Student: The target is the iron donor protein CyaY: MQFSVLCEQFLENLAQELEIKDKQSNLEIEYSDGVLNITIVETGKMYVINRNSGNQKIWFSSPFSGTDYFAFNQQQKQWLSAKDIELSSKLTAELKNYLT

The starting nanobody, numbered sequentially, is: EVQLVESGGGLVQPGGSLTLSCAASGFTSGIELMAWYRQAPGKKRELVAGVFDNGNAFYMDSVKGRFTISRDNAKNSVYLQMNSLRAEDTAVYYCAAAGSDSGSPFYWGQGTLVTVSS

This is the structural model for those sequences.
């Protein structure tokens, strides 16, 4: 499966899942054209999670943990950092207190 | 210490053009992403455009075809060419950047005002 399709499916699904989990509207979630923006309404802090087709990775910017890259692991079917951290798990762990 | 300094904002008529500039200093490793955000009165800050150090650029849908982002890696500068400006483009425009190191925070400039009015 082509990188752009895998990335689009992952980011769009992640946005939809966060919107469902964010029952109290603590987050403002926008997805368009390979860019997922998540704003914490209370503080104005922002995540930027973005397709980078130039290196075929997802660029991840957290206001808490800073930046990292995630690549698709074909065997595990997951987007992993160089330290084998899965992107969705990292994001939901950081946002745990807002996803109530 | 990291600094981002925007310039080029001002008053322009609808249909006009304006170029925003931002110079970055204080990064000890390369700059991975440089971007422009904007905040209109009473609205939340929103992404306008960004460009990675490899030249890969991205834009919000409402500015595609009208705005062009570019960067000069030798000067650590990013530019936003804004054409066919509309009243809804009126906002404070913020430069943003993230360093190449894993864990780099996202830095913000102080903003430059763009007013599109007849």
């Amino acid at each position: 499966m082509q990188f752009s399709v895998l990335c689009e499916q992952f980011l769009e699904n992640l946005a939809q899942e966060l919107e469902i989990k964010d029952k109290q509207s603590n987050l403002e979630i926008e997805y368009s054209d390979g860019v997922l923006n998540i704003t914490i309404v209370e503080t104005g802090k922002m995540y930027v999670i973005n397709r980078n087709s130039g290196n075929q990775k997802i660029w991840f910017s957290s206001p808490f943990s800073g930046t990292d890259y995630f690549a698709f692991n074909q065997q595990q079917k997951q987007w992993l950092s160089a330290k084998d951290i899965e992107l969705s798990s990292k994001l939901t762990a950081e946002l745990k207190n807002y996803l109530t | 210490e990291v600094q981002l300094v925007e310039s080029g904002g001002g008053l322009v008529q609808p249909g006009g053009s304006l170029t925003l500039s931002c110079a970055a200093s204080g990064f000890t490793s390369g700059i991975e992403l440089m971007a422009w955000y904007r905040q209109a009165p009473g609205k939340k800050r929103e992404l306008v455009a960004g460009v990675f150090d490899n030249g890969n650029a991205f834009y919000m849908d409402s500015v595609k075809g009208r705005f062009t982002i570019s960067r000069d890696n030798a000067k650590n500068s990013v530019y936003l060419q804004m054409n066919s400006l509309r009243a809804e483009d009126t906002a404070v425009y913020y430069c943003a950047a993230a360093g190449s190191d894993s864990g780099s925070p996202f830095y913000w400039g102080q903003g430059t005002l763009v007013t599109v009015s007849s």

Tutor: All structures and changes in binding here are computed predictions, not measurements.

Student: The first candidate is E32A/L33Y/S104T. Binder E32 lies against target Y69 and hydrogen-bonds to it, L33 rests on target W59, and S104 shares a backbone hydrogen bond with target T67. What happens?

Tutor: Predicted binding is about unchanged, so the start remains the best design so far. A32 loses its contacts, Y33 still meets target W59, and T104 adds a bond to target T67, while binder N54 loses one to target N52. Gains and losses may cancel.

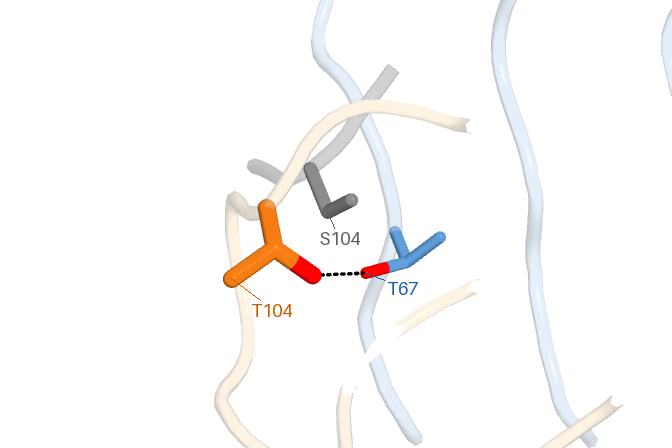
S104T beside target T67, with the old side chain gray, the new one orange and target residues blue. These views use one predicted model apiece and draw its polar contacts as dashes; the description keeps to bonds found in a majority of the models.

Student: What about F52V/S104N? F52, in CDR2, nestles against target N50, N52 and W59, while S104 bonds to target T67.

Tutor: The pair is predicted to impair binding. No reliable pose emerges, but valine may be too small to replace the ring.

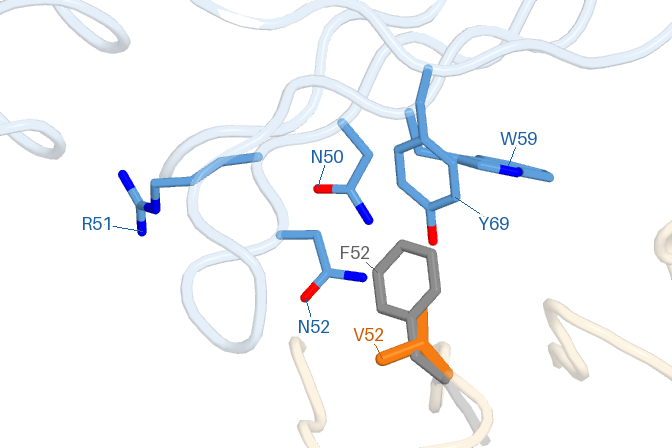
F52V overlaid on the earlier pose, near target N50, N52 and W59.

Student: E32I/F58P changes the glutamate at target Y69 and a CDR2 ring covering target V35 and N50. How does it fare?

Tutor: It is predicted to impair binding severely, and the binder's placement is uncertain. Proline could disturb the backbone besides removing the ring, though isoleucine may contribute.

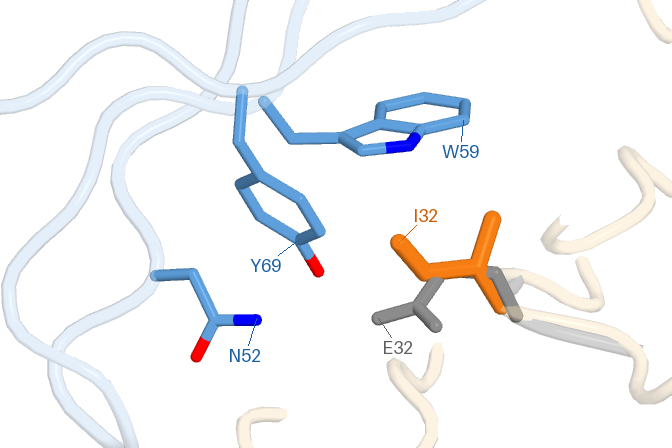
E32I overlaid on the earlier pose, near target N52, W59 and Y69.

Student: And F58Q/D101R/F106G? F58 covers target V35 and N50; in CDR3, D101 grazes target T67 and F106 leans on target W59.

Tutor: These mutations are predicted to impair binding greatly. There is no dependable pose, but removing two rings plausibly costs much nonpolar contact.

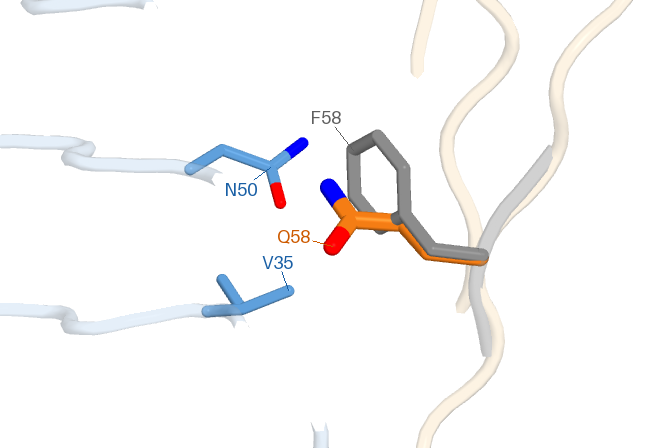
F58Q overlaid on the earlier pose, near target V35 and N50.

Student: F52L/G103R/S104R replaces the ring at target N50, N52 and W59, plus two residues whose backbones bond to target T67. What follows?

Tutor: A large impairment is predicted, with the pose unresolved. The arginines might crowd the CDR3 contact, but their effect cannot be separated from leucine's.

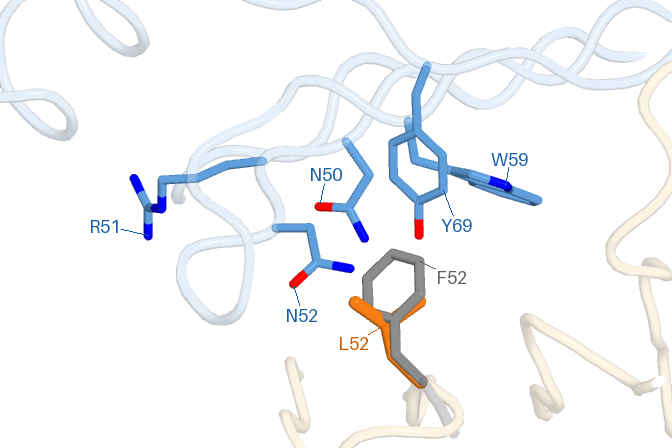
F52L overlaid on the earlier pose, near target N50, N52 and W59.

Student: What of F52Y/N54H/F58L? It changes both CDR2 rings around target N50, and the asparagine bonded to target N52.

Tutor: This is predicted to impair binding sharply. With no trustworthy pose, I can only infer that CDR2 needs a close fit of shape.

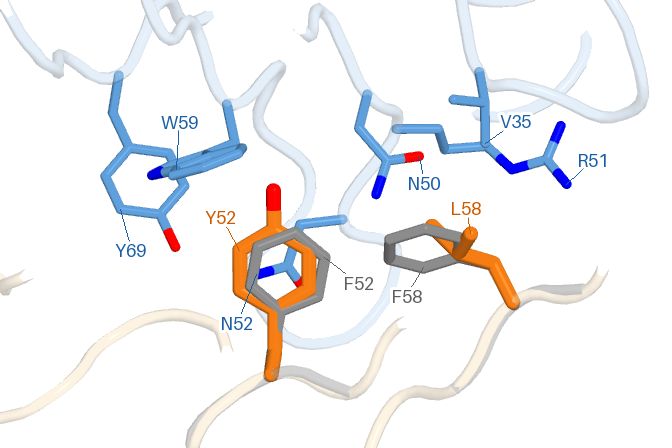
F52Y and F58L overlaid on the earlier pose, near target V35, N50 and W59.

Student: Binder N56, in CDR2, only brushes target residues R51 through G54. What does N56D do?

Tutor: It is predicted to improve binding, giving a new best design so far. D56 hydrogen-bonds to the backbone of target S53, probably because a carboxylate is a good acceptor for a loop's exposed NH.

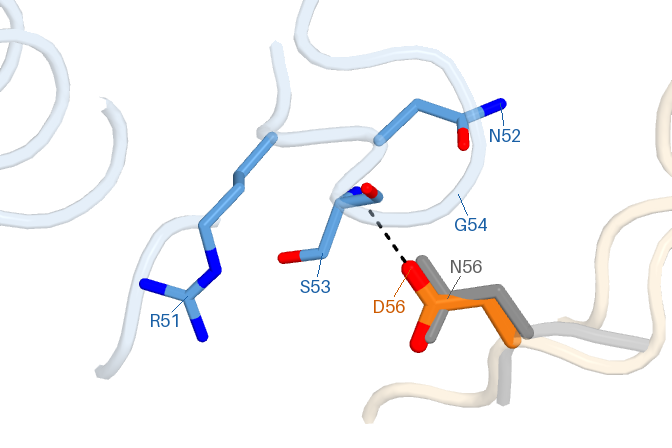
N56D beside target R51, N52, S53 and G54.

Student: With D56 in place, what about F52L alone, replacing the ring against target N50, N52 and W59?

Tutor: That one mutation is predicted to impair binding heavily and leaves no convincing pose. Hydrophobicity alone seems insufficient; the site probably suits a flat ring.

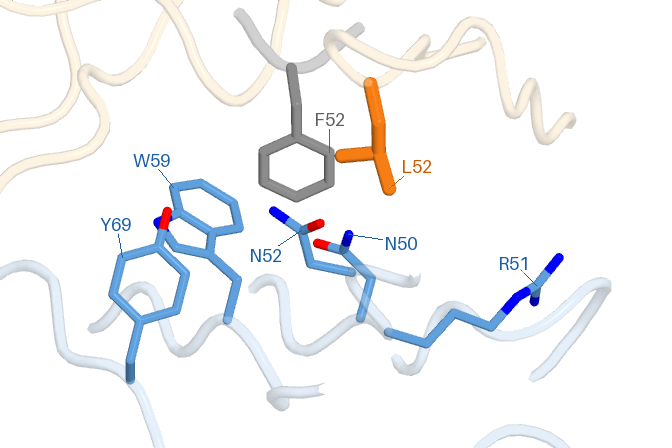
F52L near target N50, N52 and W59.

Student: How about D56E/F106R? D56 bonds to the backbone of target S53, and F106 sits on target W59.

Tutor: Together they are predicted to improve binding, and both carry forward. E56 lies against target N52 and S53, bonding to the S53 side chain and the backbones of S53 and G54. R106 trades its packing for bonds to target S61 and the backbone of target M46. Glutamate's longer reach may help, though neither mutation is isolated.

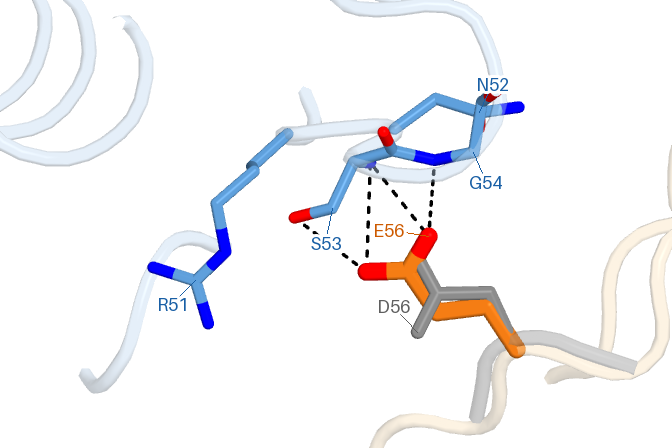
D56E beside target R51, N52, S53 and G54.

Student: G103P/P105G/R106F lies within CDR3. G103 pairs with the backbone of target T67, P105 has no lasting contact, and R106 bonds to target M46 and S61. What is the result?

Tutor: The trio is predicted to improve binding greatly and becomes the best design so far. P103 makes a backbone bond with target G66, G105 skims target S61 through P63, and F106 covers target V48 and W59. Binder E32 leaves target Y69 to bond with target W59 and T67, and the backbone of binder G99 also bonds to T67. Moving the proline may reshape the loop for a closer fit, but no single mutation can take credit.

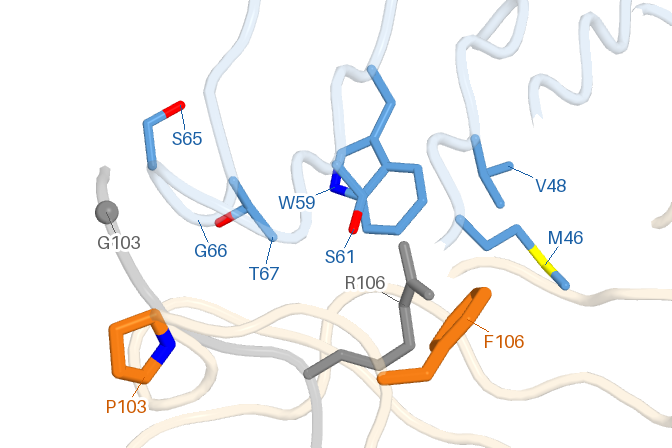
R106F and G103P near target V48, W59, G66 and T67.

Student: From there, what does G30S/E56N/P103S do? G30 has no stable contact, E56 grips the target's S53 loop, and P103 bonds to target G66.

Tutor: It is predicted to impair binding. S30 stays unengaged, N56 and S103 make only glancing contact, and binder K44 loses a salt bridge to target E28. The missing polar contacts are a likely cause.

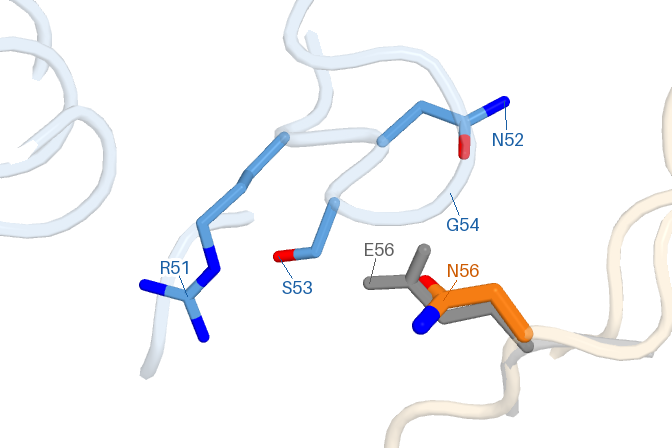
E56N beside target R51, N52, S53 and G54.

Student: And N54S/G105T? N54 bonds to target N52, while G105 lightly touches target S61 through P63.

Tutor: These are predicted to impair binding substantially. Neither new residue holds a contact, and binder E32 and G99 lose their bonds to target T67. Serine may be too short, and threonine may resist a bend that glycine allows.

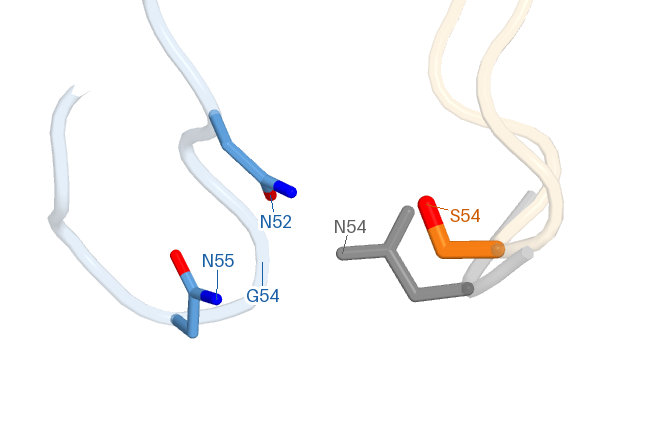
N54S beside target N52, G54 and N55.

Student: What if that asparagine, bonded to target N52, changes alone through N54D?

Tutor: Aspartate is predicted to impair binding. It merely grazes target N52, G54 and N55. Its shape is similar, so the amide's ability to donate a hydrogen bond may matter.

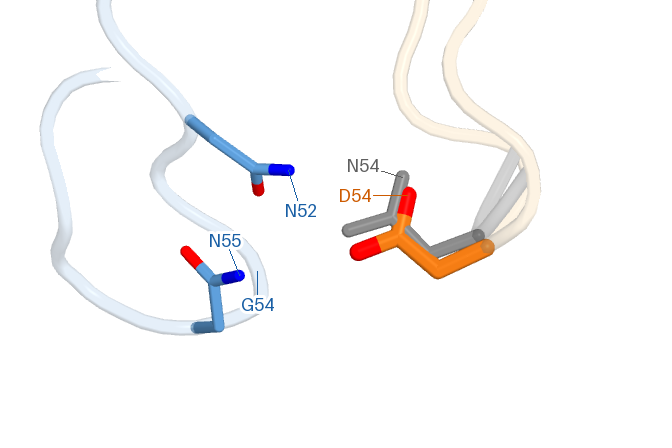
N54D beside target N52, G54 and N55.

Student: N54I/P103S/F106H alters the residues bonded to target N52 and G66, and the ring over target V48 and W59. How does it compare?

Tutor: It is predicted to impair binding severely. I54 meets target G54 but cannot make the amide's bond, S103 loses the backbone bond, and H106 keeps only target V48. Each loss could contribute.

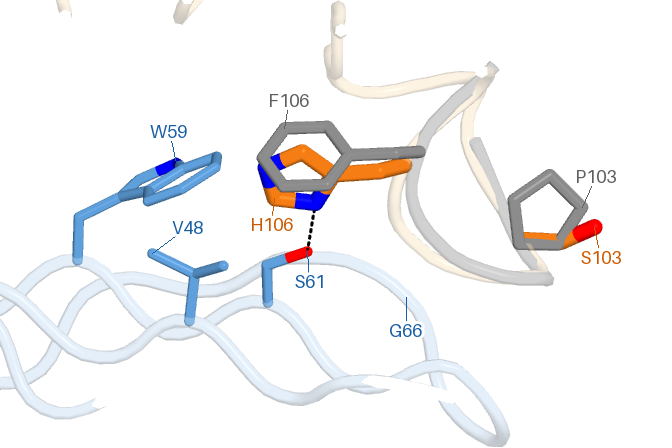
P103S and F106H near target V48, W59, S61 and G66.

Student: What about E56N/G99S/S104M? E56 holds the target's S53 loop, G99 bonds to target T67, and S104 now just brushes target S62 and P63.

Tutor: The prediction is greatly impaired binding. All three new residues touch only lightly, so the bonds lost at positions 56 and 99 may be responsible.

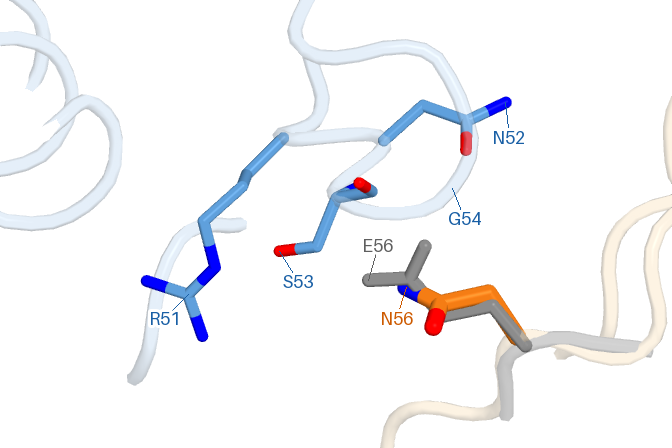
E56N near target R51 through G54.

Student: And E32D/S102T? E32 bonds to target W59 and T67, while S102 skims target G66 and T67.

Tutor: This candidate is predicted to impair binding. T102 remains peripheral, and D32 keeps target W59 but loses T67, perhaps because it is one carbon shorter.

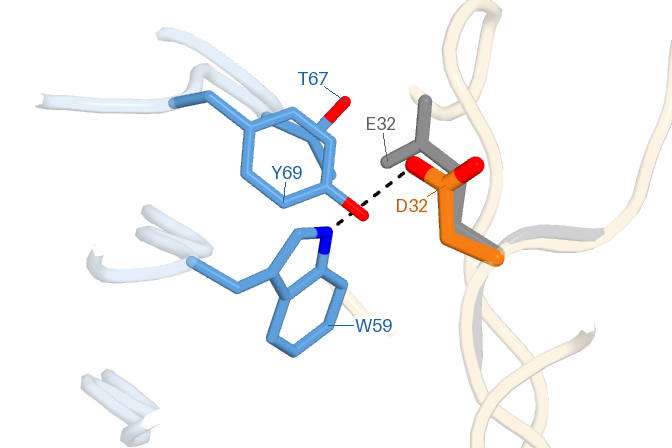
E32D beside target W59, T67 and Y69.

Student: E56S/P103T/G105R changes the glutamate at target S53, the proline at target G66 and the glycine near target S62. What happens?

Tutor: They are predicted to impair binding strongly. S56 hardly reaches its loop, and T103 and R105 make no lasting contact. Binder E32 returns to target Y69 and binder G99 releases target T67, suggesting that the CDR3 arrangement comes undone.

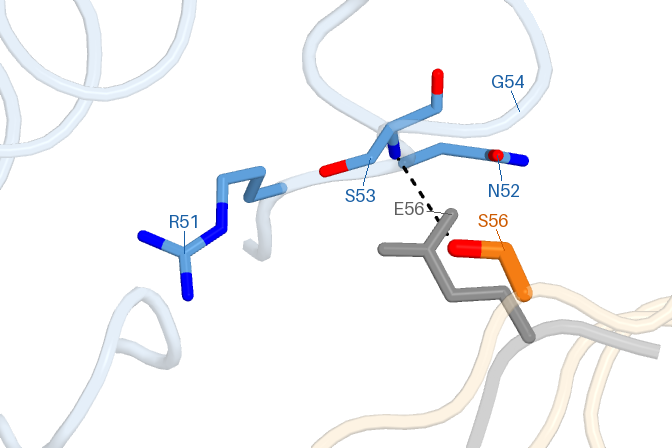
E56S beside target R51, N52, S53 and G54.

Student: How does D101S/P103D/G105R fare? D101 now has no steady partner, P103 bonds to target G66, and G105 grazes target S61 through P63.

Tutor: Binding is predicted to be greatly impaired. S101 only brushes target T67, D103 and R105 are unengaged, and binder E32 and G99 lose their bonds to T67. Binder E46 also comes near the like-charged target E30. A changed loop shape and repulsion may both count.

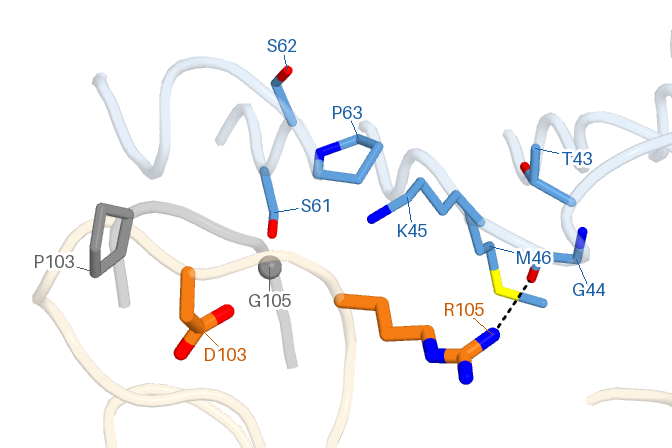
P103D and G105R near target K45, M46, S61, S62 and P63.

Student: Which design is best overall?

Tutor: The one carrying N56E/G103P/P105G relative to the start, which is predicted to improve binding greatly: EVQLVESGGGLVQPGGSLTLSCAASGFTSGIELMAWYRQAPGKKRELVAGVFDNGEAFYMDSVKGRFTISRDNAKNSVYLQMNSLRAEDTAVYYCAAAGSDSPSGFYWGQGTLVTVSS

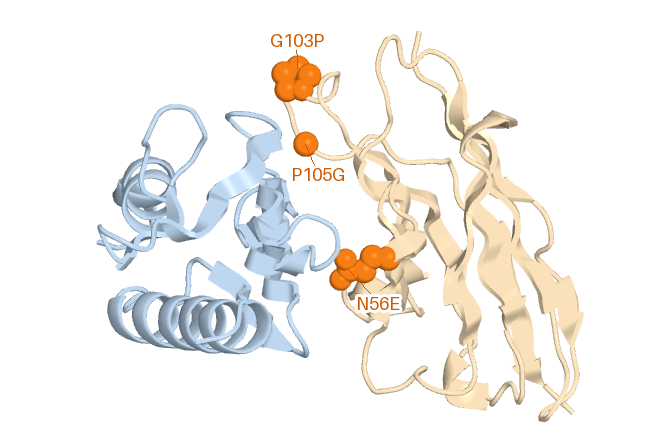
The final complex, with the target pale blue, the binder pale orange and side chains that differ from the start as orange spheres.

Student: What does this target want from a binder?

Tutor: The predictions favor phenylalanines against the target's strands: binder F52 on target N50, N52 and W59, F58 on target V35 and N50, and F106 on target V48 and W59. Of these, F52 has the clearest support. Binder L33 and A98 also meet target W59, while framework K44 and K64 form salt bridges with target E28 and D33.

Around that core, they favor polar groups with suitable reach: an amide at binder position 54 for target N52, glutamate at 56 for the target's S53 loop, and glutamate at 32 for target W59 and T67. In CDR3 they favor G99, P103 and G105 together, which appear to present the backbone to target G66 and T67. They argue against removing the CDR2 rings, shortening those glutamates, replacing the amide at 54, or putting bulky residues at 105 in this loop.